# Mutating a nanobody against a Paenibacillus SPASM domain protein

The target was a 4Fe4S-binding SPASM domain-containing protein from Paenibacillus.

Target sequence: MREVRHINLSDPDGQVYCCLRNRVVKLDDEQKQAFCSGCRMYAGEASGKGVECVWEDLRPVSDPHVVRDPYAELTSNQKRQIWPTDHLSTCMVFGG

Starting nanobody, with each chain numbered sequentially: QVQLVESGGGLVQAGGSLRLSCAASGFTVRKNDMHWYRQAPGKEREWVAAITSYSGRTHYADSVKGRFTISRDNAKNTVYLQMNSLKPEDTAVYYCNVERPESYYYLVDYWGQGTQVTVSA

Predicted complex (target, then binder):
């Protein structure tokens, strides 16, 4: 069992891969407040633009794992099954 | 009220083409990242394609790259998925998706009802 530090860099449209939600998202204030601030995997801002997240990754990736293309990461990780409640400290996540 | 209505599905032979439409209301397509997903029976819903807000950059899952094209018509507030060289493994219900803020604390996924695509051998 190995936790990997994921350096999720923003793409030209300001998007990052979000492991918690298993999707590509805009790294805007809503994403940060609704998901990142309460996420147990969140490990801070990436140098420059992006976020660092620590989670157990079963793929043969380096540590740290640098993500430059959020959609390539989504495709590589589509079958991963993480539910938001497993990784948040509060019940802020389930709005609808 | 946000609404997404997919259409254009049907039965087609392998190698054929279909064009799916997603008519949107209650928000502006150009201002939002728009996605197509699909779900085959007994499988999890999988991401297929995306078109980004404003810039309109397009992205595709590896399984459809080169065969499918996502586009939008901002005047009609509609997103399209052109599907060429269809294979039996493309058989699924296809869904249009947008994520929008419900409040400061919530982002909500909106889904259409889906449109069935069936590709026969």
């Amino acid at each position: 069992m190995r936790e990997v530090r994921h350096i999720n860099l923003s793409d030209p449209d300001g998007q990052v891969y979000c492991c918690l939600r298993n999707r590509v998202v805009k790294l805007d204030d809503e994403q940060k407040q609704a998901f990142c601030s309460g996420c147990r995997m969140y490990a801070g801002e990436a140098s420059g633009k992006g976020v660092e997240c620590v989670w157990e990754d079963l793929r043969p990736v380096s540590d740290p794992h640098v993500v430059r293309d959020p959609y390539a990461e989504l495709t590589s990780n589509q079958k991963r099954q993480i539910w938001p409640t497993d990784h948040l400290s509060t019940c802020m996540v389930f709005g609808g | 009220q946000v609404q997404l209505v997919e259409s254009g599905g049907g039965l087609v032979q392998a190698g054929g083409s279909l064009r799916l439409s997603c008519a949107a209301s209650g928000f502006t397509v150009r201002k939002n990242d728009m996605h197509w997903y699909r779900q085959a029976p007994g499988k999890e819903r999988e991401w297929v394609a995306a078109i980004t807000s404003y810039s309109g950059r397009t992205h595709y899952a590896d399984s459809v790259k080169g065969r499918f094209t996502i586009s939008r018509d901002n005047a009609k507030n509609t997103v399209y998925l052109q599907m060429n060289s269809l294979k039996p493994e493309d058989t699924a219900v296809y869904y249009c998706n947008v994520e929008r803020p419900e409040s400061y604390y919530y982002l909500v996924d909106y889904w259409g009802q889906g449109t069935q695509v069936t590709v026969s051998a």

All structures and effects on binding described here were computed, not measured in a laboratory.

## Trial 1: S55G and H59W

Predicted binding after S55G and H59W was worse than that of the starting design, which remained the baseline. In the binder's CDR2, Ser55 had hydrogen-bonded to target Asp13, and His59 had rested against target Tyr71. The variant could not be placed with confidence, so its contacts were unknown. Glycine lacks serine's hydroxyl and tryptophan needs more room than histidine, so either mutation could have been responsible.

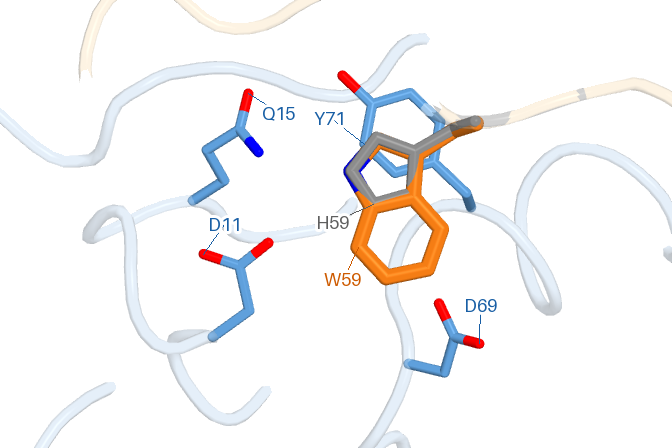
H59W overlaid on the earlier pose, with the old side chain gray, the new one orange, and target Asp11, Gln15, Asp69 and Tyr71 blue. Throughout, dashed lines are the polar contacts of just the one model drawn; only those that persist from model to model count as bonds in the text.

## Trial 2: P101L and Y104Q

Upon mutation to P101L and Y104Q, the complex was predicted to form less readily, and the baseline stood. In the binder's CDR3, Pro101 had grazed target Glu30, while Tyr104 had packed against target Gln33 and hydrogen-bonded to it. No reliable pose emerged. Losing the proline may have loosened the loop, or glutamine may have been a poor substitute for the ring.

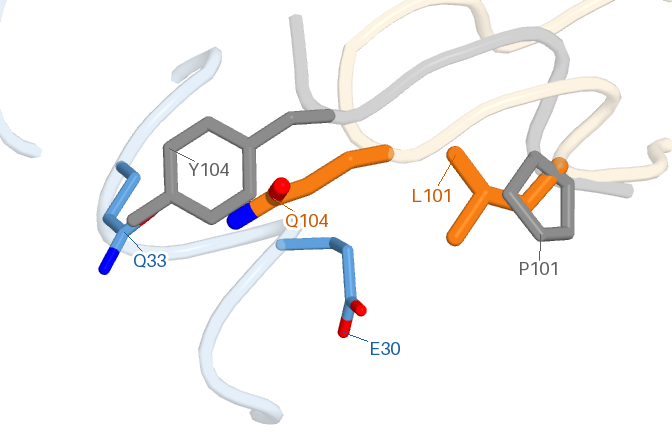
Y104Q and P101L beside target Glu30 and Gln33.

## Trial 3: Y104E and D109L

Consider Y104E and D109L, which together improved predicted binding and became the new baseline. The binder's Glu104 only brushed target Glu30, Gln33 and Ala34, giving up the tyrosine's hydrogen bond. At binder position 109, a salt bridge to target Arg23 gave way to leucine packing against the same residue. In the framework, Tyr37 gained a hydrogen bond to target Arg23, and Glu44 lost one to target Gln81.

Arginine offers a hydrocarbon stem and a flat face as well as a charge, which may explain why leucine suited it. Neither mutation was tried alone, however.

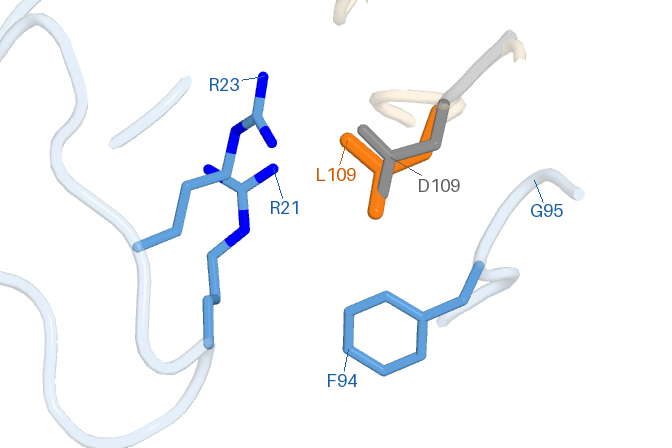
D109L among target Arg21, Arg23, Phe94 and Gly95.

## Trial 4: T52N and E104F

The T52N and E104F variant engaged the target less strongly in the prediction than the baseline did, and was dropped. The binder's Thr52, in CDR2, had lain against target Asp13, whereas Glu104 had made only glancing contacts. The new pose was uncertain. Asparagine lacks threonine's compact, branched shape and may have fitted poorly, but this trial could not separate its effect from that of phenylalanine.

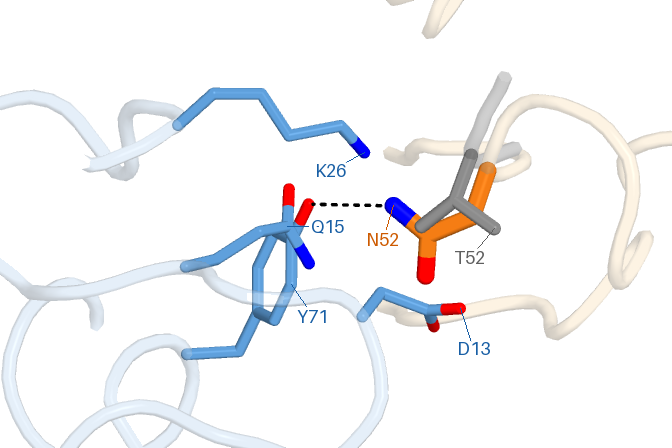
T52N with target Asp13, Gln15, Lys26 and Tyr71.

## Trial 5: D33Y, A50G and S55T

Given D33Y, A50G and S55T, the variant was expected to fall far short of the baseline in binding, and was set aside. The binder's Asp33, in CDR1, had formed a salt bridge with target Lys26. In CDR2, Ala50 had packed against target Tyr71, and Ser55 had hydrogen-bonded to target Asp13. No trustworthy complex was obtained, perhaps because removing a charge, deleting one methyl group and adding another disturbed several contacts at once.

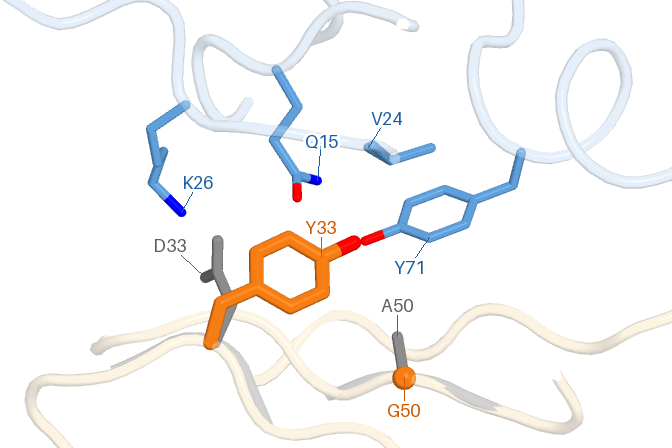
D33Y and A50G near target Gln15, Val24, Lys26 and Tyr71.

## Trial 6: D33G and L109M

Computed binding after D33G and L109M was far worse than that of the baseline, which was kept. Glycine removed the binder's acidic partner for target Lys26, and flexible methionine replaced the leucine lying against target Arg23. The variant had no dependable pose, but a second large setback involving binder Asp33 suggested that its salt bridge mattered.

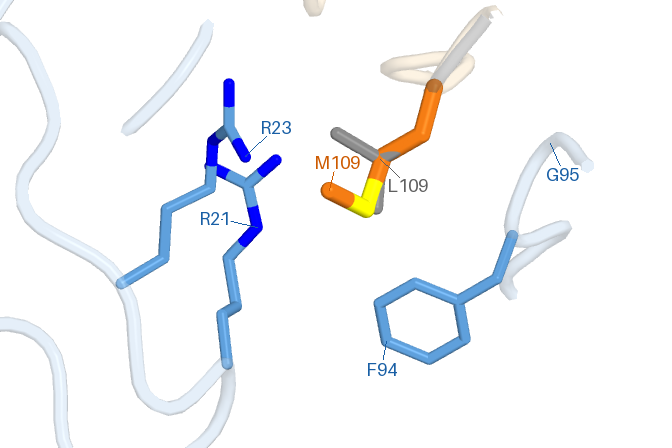
L109M with target Arg21, Arg23, Phe94 and Gly95.

## Trial 7: S53G and E104Y

With S53G and E104Y, the complex was predicted to form much less readily, so neither was retained. Ser53 in the binder's CDR2 had hydrogen-bonded to target Lys26, and E104Y restored the original tyrosine at a lightly engaged position. The new contacts could not be established. Since the starting design had accommodated that tyrosine, the missing hydroxyl or glycine's extra flexibility seemed the likelier cause.

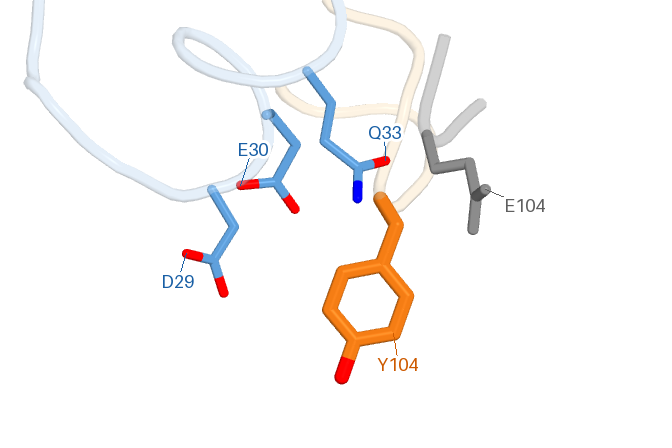
E104Y beside target Asp29, Glu30 and Gln33.

## Trial 8: D33S and L109F

Consider D33S and L109F, which sharply worsened predicted binding and left the baseline unchanged. Serine can hydrogen-bond, but it cannot supply the charge that binder Asp33 had offered target Lys26. Phenylalanine also put a rigid ring where binder Leu109 had met target Arg23. Without a reliable pose neither could be singled out, although every replacement of Asp33 had accompanied a large loss.

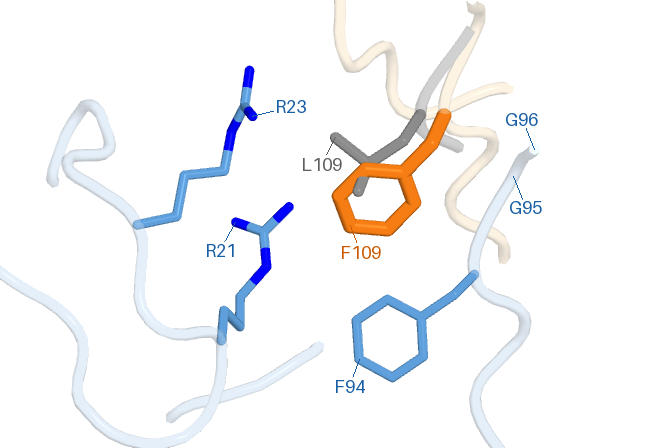
L109F among target Arg21, Arg23, Phe94, Gly95 and Gly96.

## Trial 9: T52N, Y105S and L109I

The T52N, Y105S and L109I variant was modelled as engaging the target less strongly than the baseline, and was discarded. The binder's Thr52 and Leu109 had packed against target Asp13 and Arg23, respectively, while its Tyr105 had skimmed target Gln33 and Ala34. The variant's placement was unresolved. T52N again came under suspicion, though isoleucine's different branching could also have spoiled the packing.

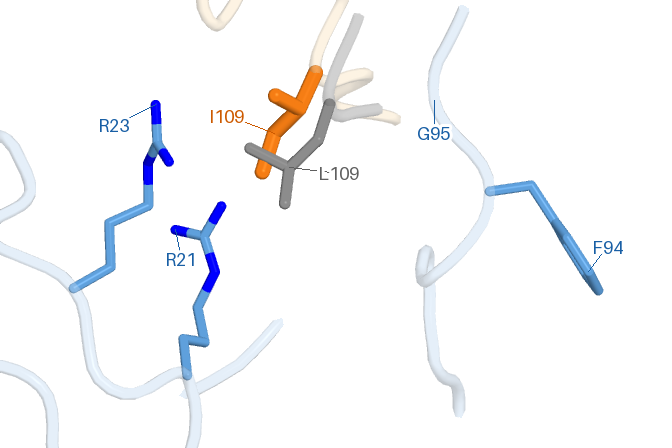
L109I near target Arg21, Arg23, Phe94 and Gly95.

## Trial 10: S103H and Y105G

Given S103H and Y105G, the variant was expected to surpass the baseline in binding, and both were carried forward. Neither serine nor histidine at binder position 103 made a lasting target contact. The binder's Gly105 grazed target Glu30, where tyrosine had grazed Gln33 and Ala34. These contacts did not explain the gain, which may have come from a change in CDR3's preferred shape.

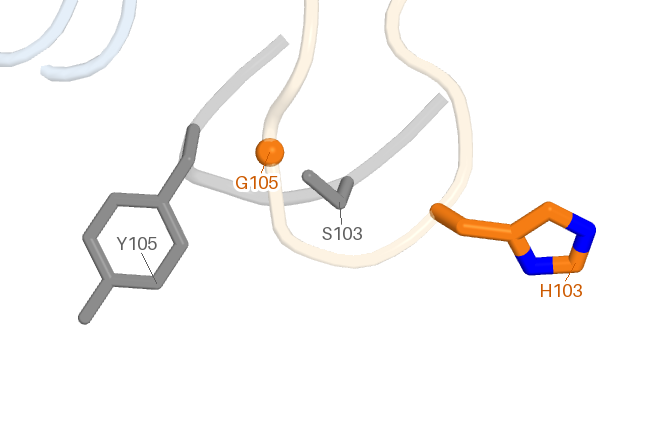
Y105G and S103H, with no target residue close enough to be drawn.

## Trial 11: R30S, E104F and G105P

Predicted binding after R30S, E104F and G105P was better than that of the baseline, and this variant took its place. The binder's Glu104 had by then lost any steady contact, but Phe104 packed against target Asp29, Glu30 and Gln33. Binder Pro105 also settled against Gln33, while position 30 in CDR1 made no consistent contact before or after. Elsewhere, binder Thr52 gained a hydrogen bond to target Asp13, and binder Glu99 lost its salt bridge to target Arg23.

An aromatic ring can cover the carbon atoms of polar side chains, and proline may have steadied it against this target helix. E104F had also been part of the setback in trial 4, a reminder that a mutation cannot be judged apart from its companions.

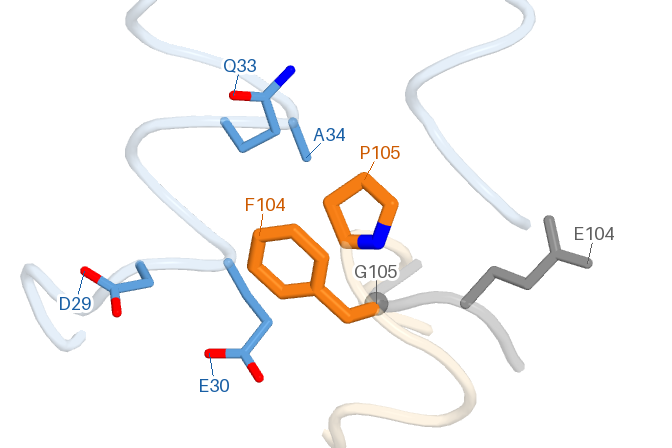
E104F and G105P with target Asp29, Glu30, Gln33 and Ala34.

## Trial 12: H35W, H59K and Y106T

Upon introducing H35W, H59K and Y106T, the modelled complex formed far less readily, and the baseline held. The binder's His35, in CDR1, had lightly touched target Arg23, Val24 and Tyr71. Its His59 and Tyr106 had leaned on target Tyr71 and Val93, respectively. No convincing pose remained. Tryptophan may have crowded the interface, or lysine may have lacked the flat surface that suited Tyr71.

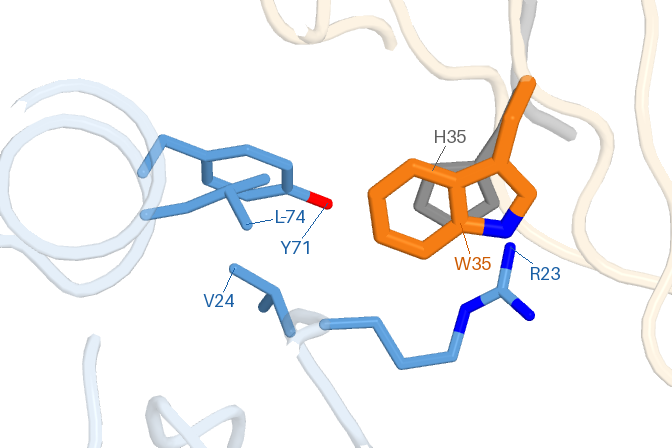
H35W among target Arg23, Val24, Tyr71 and Leu74.

## Trial 13: T52L and P105G

Consider T52L and P105G, which greatly weakened predicted binding and were not kept. Leucine had no hydroxyl to offer target Asp13, with which binder Thr52 had both packed and hydrogen-bonded. Glycine removed the proline ring that had met target Gln33. The new geometry was uncertain, and either a lost polar contact or a looser CDR3 was plausible.

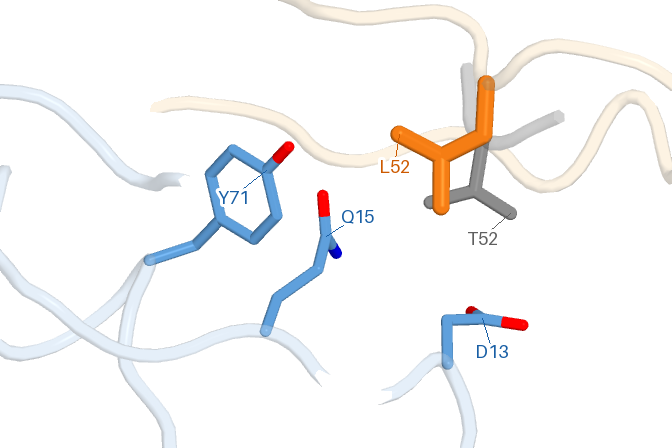
T52L beside target Asp13, Gln15 and Tyr71.

## Trial 14: S55A and N97E

The S55A and N97E variant was predicted to engage the target less strongly than the baseline, and was dropped. The binder's Ala55 merely brushed target Asp13, losing serine's hydrogen bond. In CDR3, Glu97 turned a hydrogen bond with target Arg23 into a salt bridge. Binder Glu99 regained its own bridge to that arginine, but Leu109 stopped packing against it. Binder His35 gained packing with target Tyr71. The added salt bridges apparently did not repay the losses, perhaps because clustered acids repel each other and are costly to strip of water.

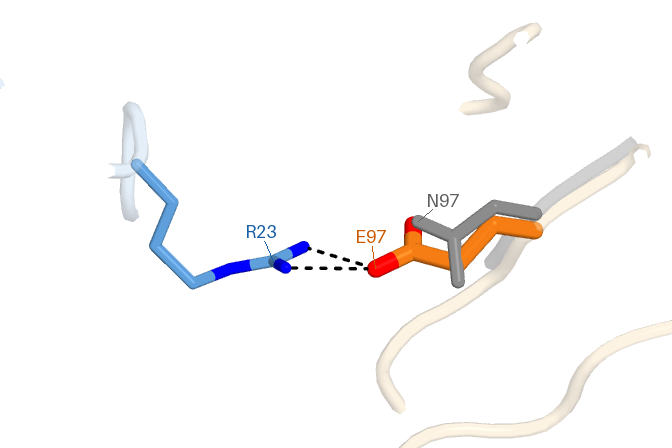
N97E with target Arg23.

## Trial 15: S53N and L109E

Given S53N and L109E, the variant was expected to bind far more weakly than the baseline, which stayed in place. The binder's Asn53 preserved the hydrogen bond to target Lys26. Its Glu109 still packed against target Arg23 and formed salt bridges with both Arg21 and Arg23, but binder Tyr37 lost its hydrogen bond to Arg23. The contacts did not account for so large a decline. As in trial 14, extra acid near this arginine may have cost more than it returned.

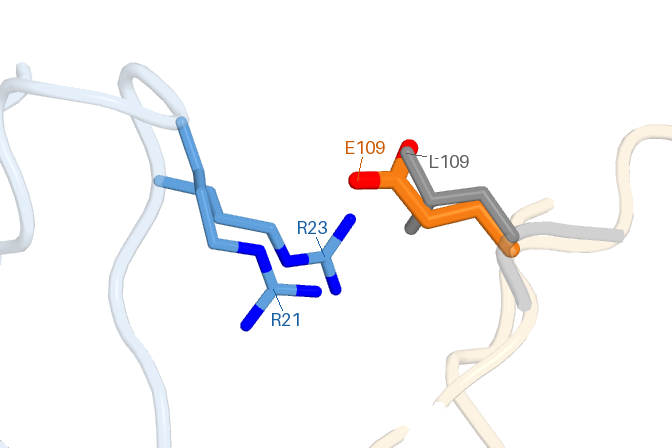
L109E beside target Arg21 and Arg23.

## Trial 16: E102K and Y106E

Computed binding after E102K and Y106E was better than that of the baseline, and both CDR3 mutations were adopted. Binder position 102 had no stable target contact with either side chain. Binder Glu106 had none either, giving up the tyrosine's packing against target Val93. The contacts offered no explanation, although rearranged charges might have influenced the loop's shape.

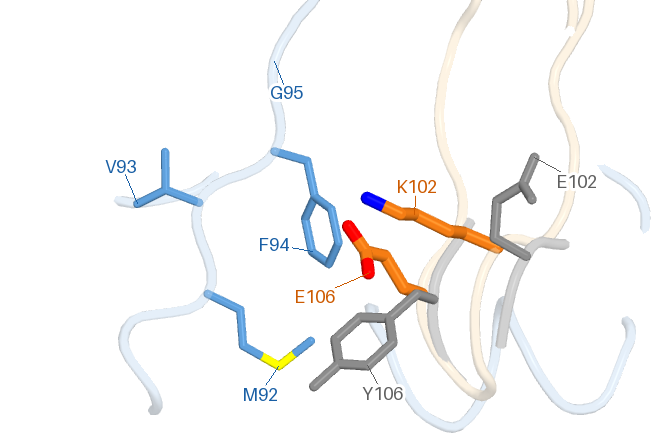
Y106E and E102K with target Met92, Val93, Phe94 and Gly95.

## Trial 17: T52H and V98M

With T52H and V98M, the complex was predicted to form much less readily, and the baseline was retained. The binder's Thr52 had packed and hydrogen-bonded with target Asp13, while its Val98, in CDR3, had scarcely reached target Arg23. The variant could not be positioned reliably. Every replacement of Thr52 had accompanied a loss, suggesting a preference for a small hydroxyl-bearing side chain, though methionine may have contributed here.

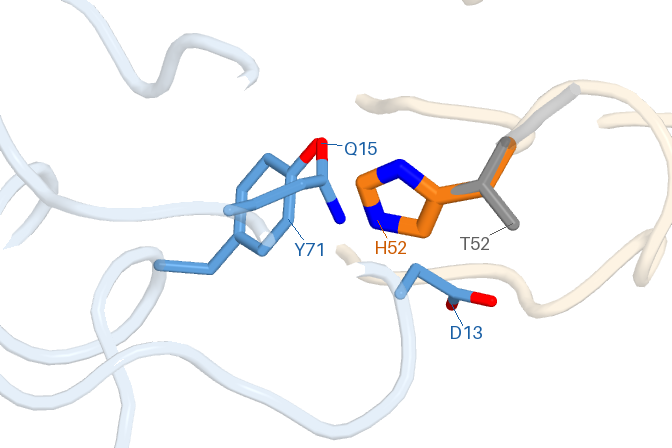
T52H near target Asp13, Gln15 and Tyr71.

## The final design

The best design came from trial 16 and was predicted to bind far better than the start, with a confidently modelled interface. It carried R30S, E102K, S103H, Y104F, Y105P, Y106E and D109L.

Final sequence: QVQLVESGGGLVQAGGSLRLSCAASGFTVSKNDMHWYRQAPGKEREWVAAITSYSGRTHYADSVKGRFTISRDNAKNTVYLQMNSLKPEDTAVYYCNVERPKHFPELVLYWGQGTQVTVSA

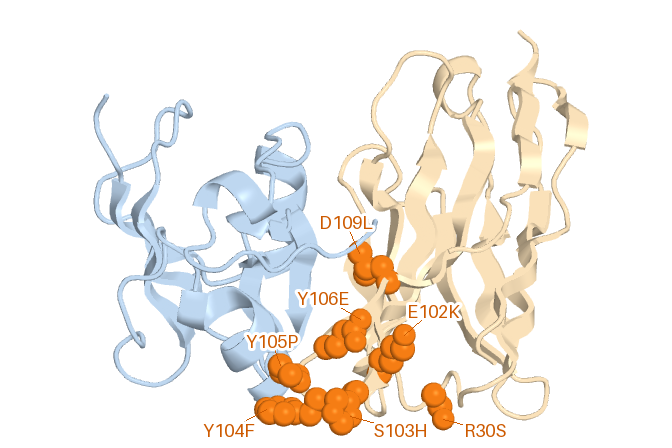
The whole final complex, with the target pale blue, the binder pale orange and side chains that differ from the start as orange spheres.

## What this target wants from a binder

Because mutations always came in groups, preferences at single positions are inferences. The predictions favored an acid at binder position 33 and serine at 53 for target Lys26. They also favored small hydroxyl-bearing residues at 52 and 55, which joined binder Arg57 around target Asp13. The binder's Trp47, Ala50 and His59 packed around target Tyr71, with further framework contacts reaching target Leu74, Thr75, Gln78 and Gln81.

At target Arg23, the favored arrangement combined packing by binder Leu109 with hydrogen bonds from Tyr37 and Asn97, leaving binder Glu99 to pair with target Arg21. The target's helical stretch from Asp29 to Phe35 was best met by the binder's nonpolar Phe104, Pro105 and Leu107.

The predictions argued against removing the binder's Asp33, replacing its small polar CDR2 residues, putting larger side chains at positions 35 and 59, or adding acids at 97 and 109, even when those acids formed new salt bridges.